Side-chain substitutions in a minibinder against a YagK/YfjJ domain protein

The target was a YagK/YfjJ domain-containing protein from Photobacterium.

Target sequence: MKKLIQTQRKAKAGGVSGYDCHAGYLYYYDGKRIETEHFIHQELIWQVMHFKDGINKKIMGKLIDIMQYALSIYSRILAVRIDIKCYLENQNNEPISDFFRHLIPKLKRKYGNGVYYAWVREQVEESHSPHYHAVILLNGHKVKHPNKIINMIKNDVGLNPYLNFYCPKNCYYLLTRYDANSQQALVYRLSYLAKNISKKNFSNKVTHFHHSKSTQVRVSA

Starting minibinder sequence: MMKEIANRLIEALEEMAKSPEGKRKLRETLREAKETFSLEEVLEILSEAVEEAKRRGLGNVSFVLQQIARFLMFNGDGSVEKLIKLLEQ

Structure prediction before any mutation:
């Protein structure tokens, strides 16, 4: 029993307690007791955050697929969570798209071609700036700490006066292929991106979820 | 008996990649384990199965066994039956 209940504490020596899994029915996140829900995807069972308006199942499933695809390429993955606010009151995603268009090739040149990402858009009202929650996944054999990646992002954001970068607390995760504990920690964190945002956000005609191309991977079948 | 159940879990999961028969074998094995052993004993069986799958180089099987063990630990009493019902969907 105790052998199978492992937190990511040891596996992510540079990480913080925000993604630790605990025995029993509840997870502790950043020192707070929180409730979880089950999410079933391709016959695998994951614990995700509990939200009043529920989880967008398509977004959550795709985020899991992207993680599993990245792990099919590299046996170790560094996942980095970032937030970006766009101060333009625009109705499109060109600023965030342009940001990733410049960032991703730089990451690929430095860390290899297996770089994957996804983002969701939140905008409360038309007069408010859009806010993006994103995750970047890359070769964890080449990099185990997010600092160089965060500095690269800060430099790219600094070249665009309309973007501001935020590194959330507990912003990175180290994953190992076939290690359920490390993967569960990321899935729990990424479920925040999958919260049902359509009822809380200003309705417009832009894409609210984007991801890098990936091939679906079936782990159990 | 515990080692036999562990081996049957591994075999069922290997079969799941090949046919629906694996999923049926998994449900049957879980039912037998539920009727024979306490939850704590089932978790010990899963721990042994995880280590054995790793020794055989069956990383994908070991991963699914870890997922099952996590599910049982989080759901406590009645968790094996709940898992069996989820596998029927």
């Amino acid at each position: 029993m105790k052998k199978l209940i492992q937190t990511q504490r040891k596996a992510k020596a540079g990480g913080v307690s925000g993604y630790d899994c605990h025995a029993g029915y509840l997870y502790y996140y950043d020192g707070k007791r929180i409730e979880t829900e089950h999410f079933i995807h391709q016959e695998l069972i994951w614990q995700v955050m509990h939200f009043k308006d529920g989880i967008n199942k398509k977004i959550m499933g795709k985020l899991i697929d992207i993680m599993q695809y990245a792990l099919s390429i590299y046996s170790r993955i560094l996942a980095v969570r970032i937030d970006i606010k766009c101060y333009l009151e625009n109705q499109n995603n060109e600023p965030i798209s342009d940001f990733f268009r410049h960032l991703i090739p730089k990451l690929k040149r430095k860390y290899g071609n297996g770089v994957y990402y996804a983002w969701v858009r939140e905008q409360v009202e038309e007069s408010h700036s859009p806010h993006y929650h994103a995750v970047i996944l890359l070769n964890g054999h080449k990099v185990k700490h997010p600092n160089k990646i965060i500095n690269m992002i800060k430099n790219d954001v600094g070249l665009n006066p309309y973007l501001n970068f935020y590194c959330p607390k507990n912003c990175y995760y180290l994953l190992t292929r076939y290690d359920a504990n490390s993967q569960q920690a990321l899935v729990y964190r990424l479920s925040y991106l999958a919260k049902n945002i359509s009822k809380k956000n200003f309705s417009n005609k832009v894409t609210h979820f984007h991801h890098s191309k990936s091939t679906q991977v079936r782990v159990s079948a | 008996m515990m080692k036999e159940i562990a081996n049957r879990l591994i075999e069922a999961l290997e079969e799941m990649a090949k046919s629906p028969e694996g999923k049926r074998k998994l449900r049957e094995t879980l039912r037998e384990a539920k009727e024979t052993f306490s939850l704590e004993e089932v978790l010990e069986i899963l721990s042994e199965a995880v280590e054995e799958a790793k020794r055989r180089g069956l990383g994908n099987v070991s991963f699914v066994l870890q997922q099952i063990a996590r599910f049982l630990m989080f759901n406590g009493d009645g968790s094996v039956e709940k898992l069996i019902k989820l596998l029927e969907q």

All structures were computed, and every change in binding reflects how a model judged the variant's predicted interface rather than a measurement.

Variant 1. G59L, in binder helix 4, underperformed the starting design in silico and was dropped. The glycine had only grazed target Y178, and with leucine the binder could not be placed reliably. A larger side chain may have lacked room there.

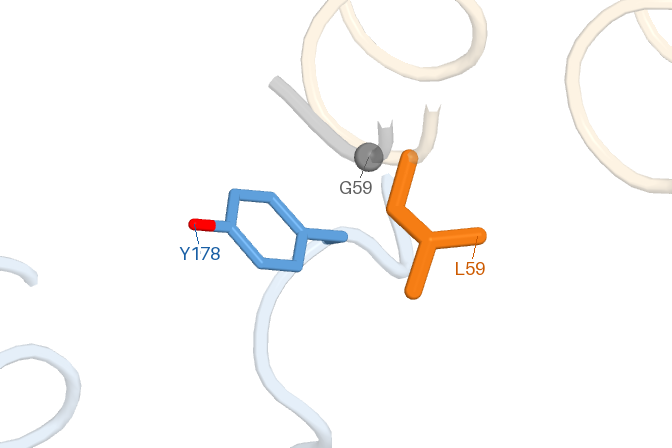
G59L beside target Y178, with the old side chain in gray, the new one in orange and the target in blue. Each close-up shows one of several predicted models, with close polar atoms joined by dashes; the discussion ignores those that don't recur across predictions.

Variant 2. M73I, also in helix 4, performed about as well as the starting design and was not kept. Methionine had rested against target L4 and I5, whereas isoleucine merely brushed I5 and Q8. The binder shifted and its R70 gained contact with target A180, perhaps offsetting the loss.

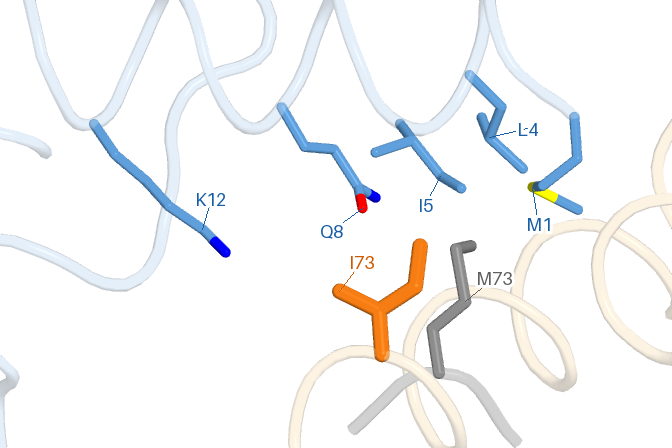
M73I with target L4, I5 and Q8.

Variant 3. R70I, in helix 4, outperformed the starting design by a wide margin in silico and became the running best. Arginine had hydrogen-bonded to target Y27 and N181 and leaned on Q184. Isoleucine instead fitted against A180, N181 and Q184 on a target helix. The gain came despite the loss of both hydrogen bonds, of another between binder N75 and target H38, and of contact between binder L86 and target I40. A compact nonpolar group probably suited this surface better than a long, flexible, charged one.

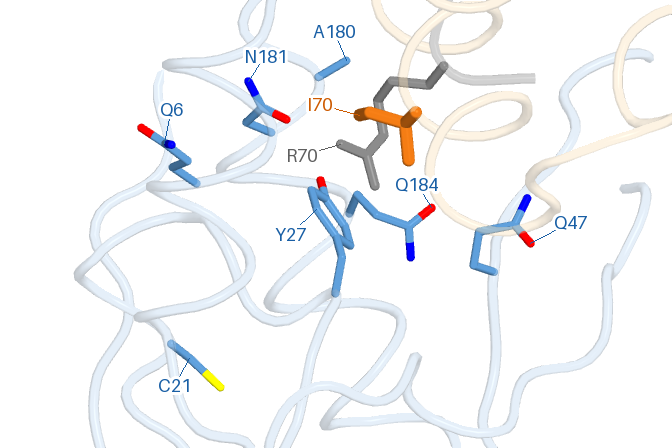
R70I with target Y27, A180, N181 and Q184.

Variant 4. E40F in helix 3, combined with F63W in helix 4, greatly underperformed the running best and gave no dependable model of the complex. Binder E40 had scarcely reached target K2, but F63 had been surrounded by target L44, W46, Y178, D179, A180 and Q183. Tryptophan may have overfilled that site, although the two substitutions were not tested separately.

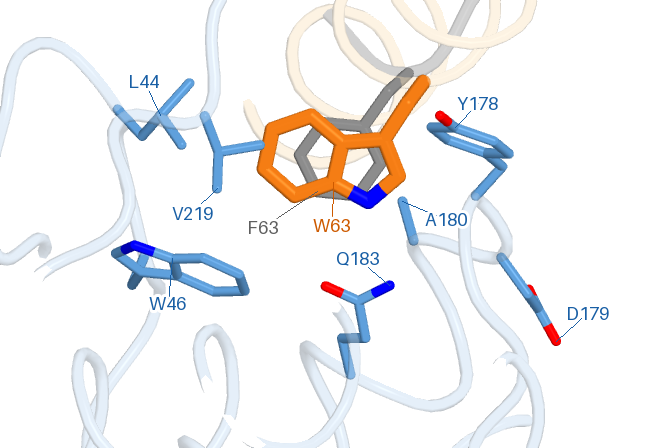
F63W among target L44, W46, Y178, D179, A180 and Q183.

Variant 5. With I70W, the design fell far below the running best in silico. Isoleucine's fit against target A180, N181 and Q184 gave way to an uncertain binding arrangement, suggesting that the indole ring was too bulky for this position.

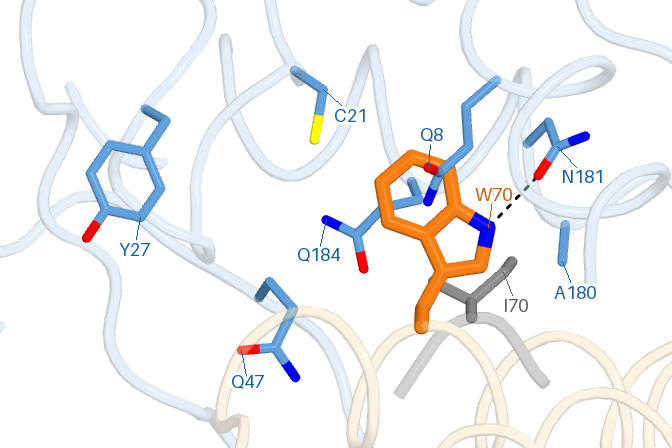
I70W with target Y27, Q47, A180, N181 and Q184.

Variant 6. A17W in helix 1, paired with I70W, underperformed heavily. Binder A17 had made only glancing contact with target A221, and the double variant could not be positioned with confidence. I70W alone had been enough for a large loss, and the second tryptophan did not rescue it.

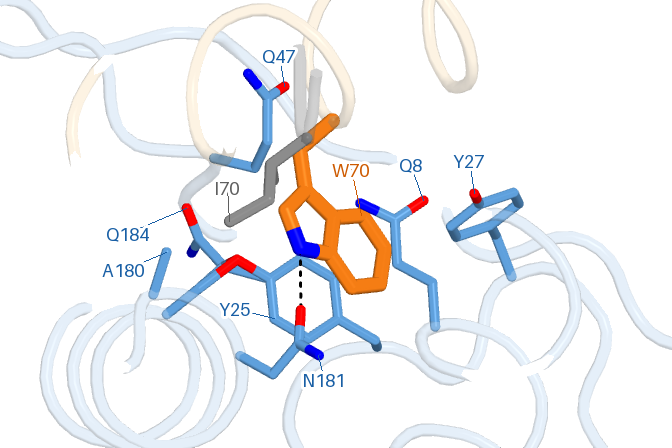
I70W in the double variant, with target Y25, Y27, A180, N181 and Q184.

Variant 7. Q67M and F74L, both in helix 4, together did far worse than the running best and left the binder's placement unresolved. Q67 had lain against target L44 and hydrogen-bonded to the backbone of I45, while F74 had contacted target Y27, T36 and Q47. Methionine cannot reproduce the amide's hydrogen bond, a plausible cost, but the leucine may also have contributed.

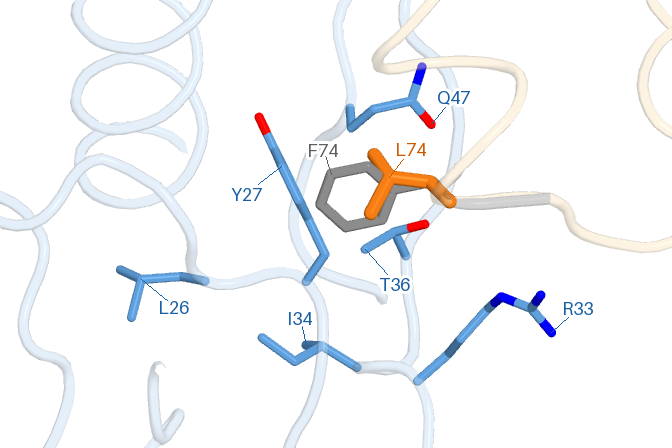
F74L laid onto the earlier design's pose, with target Y27, T36 and Q47.

Variant 8. I70F underperformed by a large margin in silico. Phenylalanine met the same target residues as isoleucine, A180, N181 and Q184, so the contacts alone did not explain the loss. Taken with I70W, it suggested that this surface favored a compact aliphatic shape over an aromatic ring.

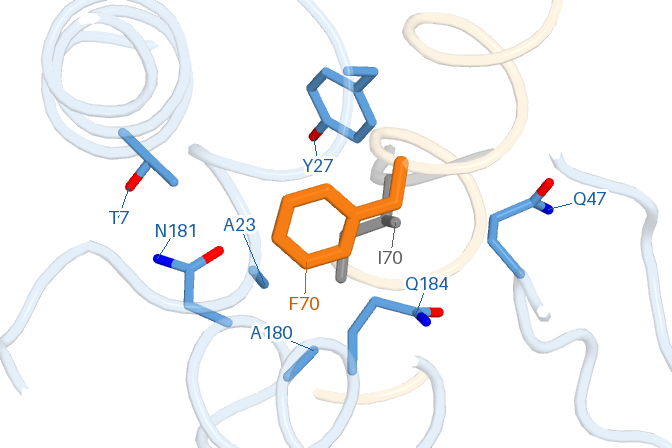
I70F with target Y27, Q47, A180, N181 and Q184.

Variant 9. E40D, together with L86G in helix 5, underperformed the running best. Binder position 40 traded a marginal contact with target K2 for one with M1, while glycine gave up the leucine's packing against target H38. That lost packing, or glycine's tendency to destabilize helices, seemed the likelier cause, though neither substitution was isolated.

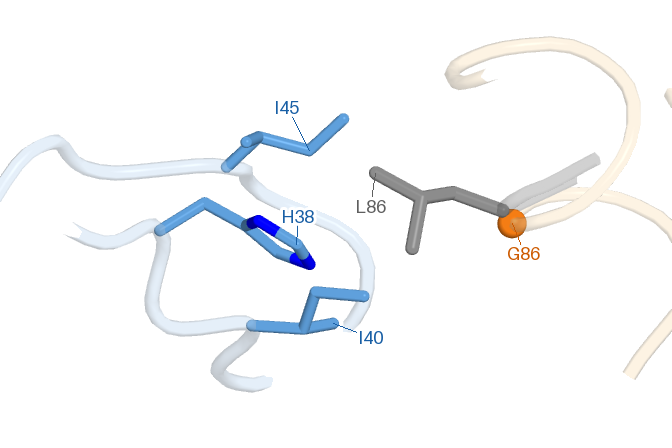
L86G with target H38, I40 and I45.

Variant 10. L43F, in helix 3, left predicted binding essentially unchanged and was not adopted. Both side chains lay against target M1, and the ring found no additional partner.

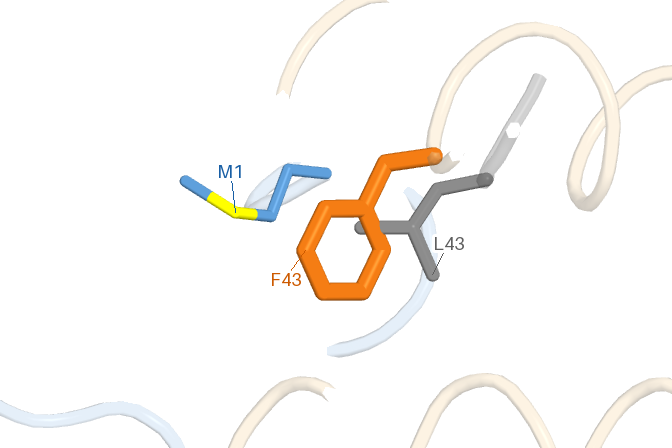
L43F beside target M1.

Variant 11. F63I with N75Q, both in helix 4, fell far short of the running best in silico. Isoleucine kept contact with target Y178, D179 and A180 but lost L44, W46 and Q183, and binder Q67 lost its hydrogen bond to the target I45 backbone. Binder N75 had skimmed target Q47, and glutamine added only faint contacts with R33 and T36. Incomplete filling of the F63 site offered the simplest reading of this paired result.

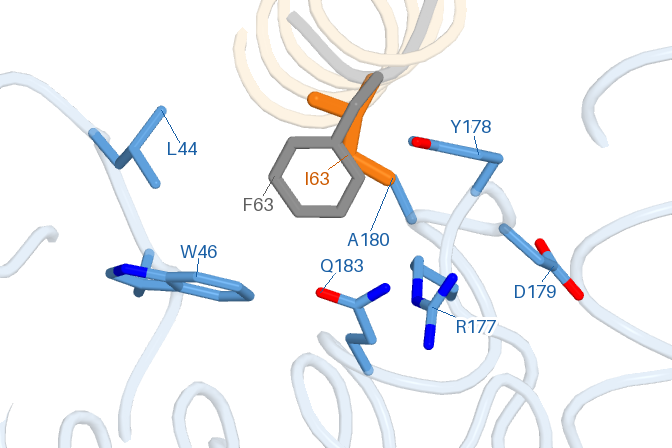
F63I among target L44, W46, Y178, D179, A180 and Q183.

Variant 12. L43V was on a par with the running best, which stayed in place. The shorter valine no longer held target M1, suggesting that this contact contributed little.

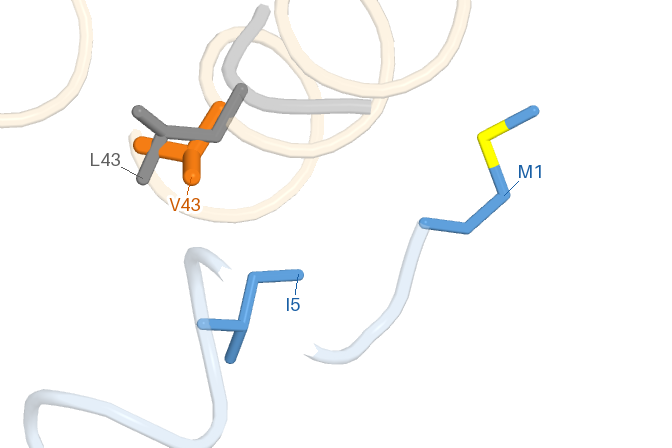
L43V with target M1 and I5.

Variant 13. F63N and F74Q together underperformed severely, with no trustworthy complex predicted. Polar amides replaced two binder rings, one beside target W46 and Y178 and the other beside Y27 and T36. The loss of nonpolar packing probably mattered, but could not be apportioned between the sites.

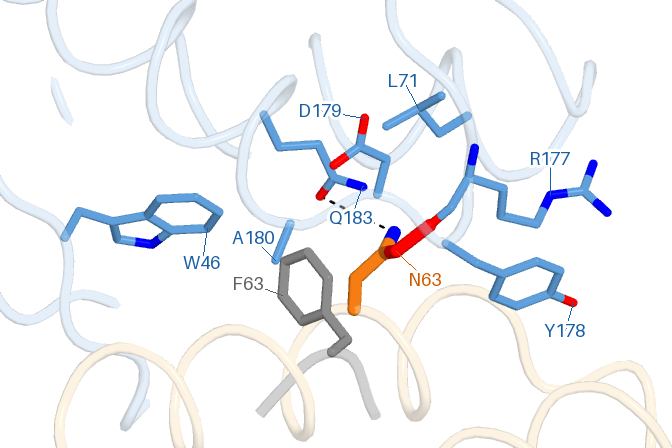
F63N with target W46, Y178, D179, A180 and Q183.

Variant 14. F74V with L86I outperformed the running best in silico, and both were carried forward alongside R70I. Valine retained the phenylalanine's target partners, Y27, T36 and Q47, and isoleucine stayed against target H38. The unchanged partners did not account for the gain, which belonged to the pair, but position 74 evidently did not require a ring.

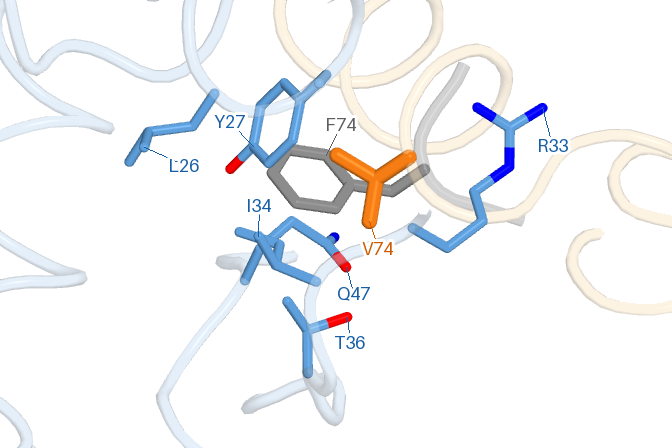
F74V with target Y27, R33, T36 and Q47.

Variant 15. F63Y greatly underperformed the new running best. Adding one hydroxyl to the ring that had nestled among target L44, W46 and Y178 left the binding geometry in doubt. The site may have offered that group neither space nor a suitable hydrogen-bond partner.

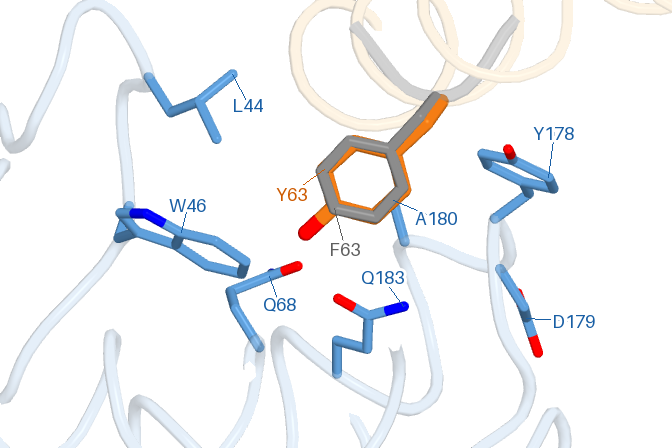
F63Y laid onto the earlier design's pose, with target L44, W46, Q68, Y178 and Q183.

Variant 16. M2K, in helix 1, made no appreciable difference in silico and was set aside. Neither methionine nor lysine maintained contact with the target, consistent with a position outside the interface.

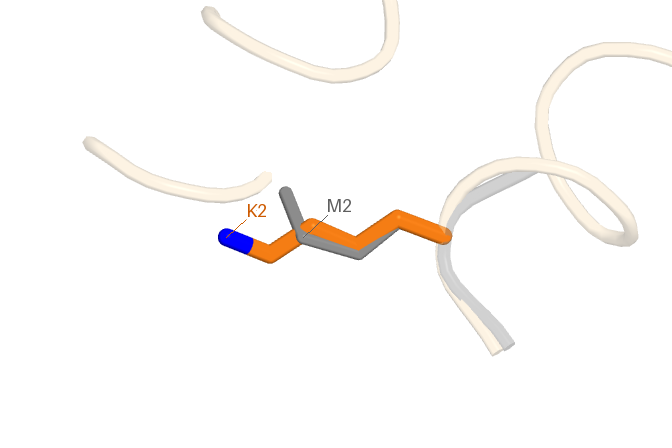
M2K with the old binder laid onto the new pose and no target residue near enough to draw.

Variant 17. F63K combined with M73E underperformed the running best by a wide margin. The binder shifted, and lysine touched target A180 and hydrogen-bonded to Q183 but lost the ring's contacts with L44, W46, Y178 and D179. Glutamate settled against target I5, whereas M73 had lacked a consistent partner in the running best. These new contacts apparently could not replace the aromatic packing, although the glutamate may have carried its own cost.

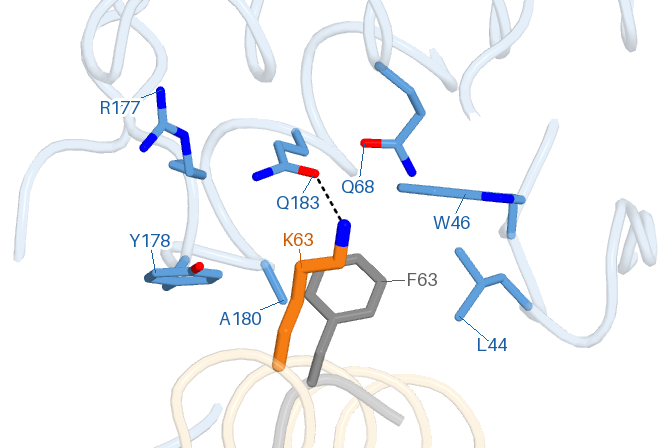
F63K with target L44, W46, Y178, A180 and Q183.

Variant 18. I68F, in helix 4, outperformed the running best in silico and was kept. Isoleucine had made no lasting contact with the target. Phenylalanine just reached target I45, and binder I86 also gained packing against that residue. Since the ring's own contact was slight, it may have helped indirectly by adjusting how its neighbors met the target strand.

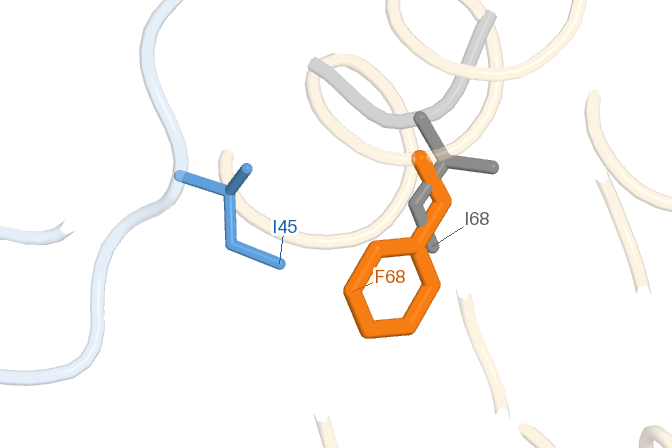
I68F beside target I45.

The best design overall carried I68F, R70I, F74V and L86I. It far outperformed the starting design in silico, and its interface was predicted with confidence.

Final sequence: MMKEIANRLIEALEEMAKSPEGKRKLRETLREAKETFSLEEVLEILSEAVEEAKRRGLGNVSFVLQQFAIFLMVNGDGSVEKLIKILEQ

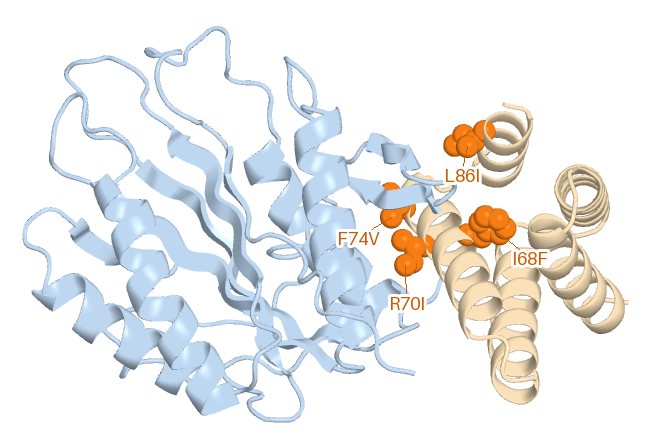
The final complex, with the target in pale blue, the binder in pale orange and the side chains that differ from the start as orange spheres.

Against this target, the predictions favored an interface carried mainly by binder helix 4. Phenylalanine was preferred at position 63, against target W46, Y178, D179, A180 and Q183, and compact, nonpolar isoleucine at position 70, against target A180, N181 and Q184. Binder glutamines supplied hydrogen bonds to the target backbone, Q66 to Y178 and A180, and Q67 to I45. Binder F71 and I86 covered target H38 and I45, with I86 also reaching I40, and phenylalanine was favored nearby at binder position 68. Binder V74, favored jointly with I86, rested on target T36 and hydrogen-bonded through its own backbone to R33. Q66 and F71 were never varied, so their roles rested on modelled contacts alone, while binder positions 2, 43 and 73 tolerated the single substitutions tried. The predictions disfavored arginine or aromatic rings at position 70, leucine at position 59, and every variant that replaced F63, as well as the paired changes that removed the Q67 amide or put glycine at position 86.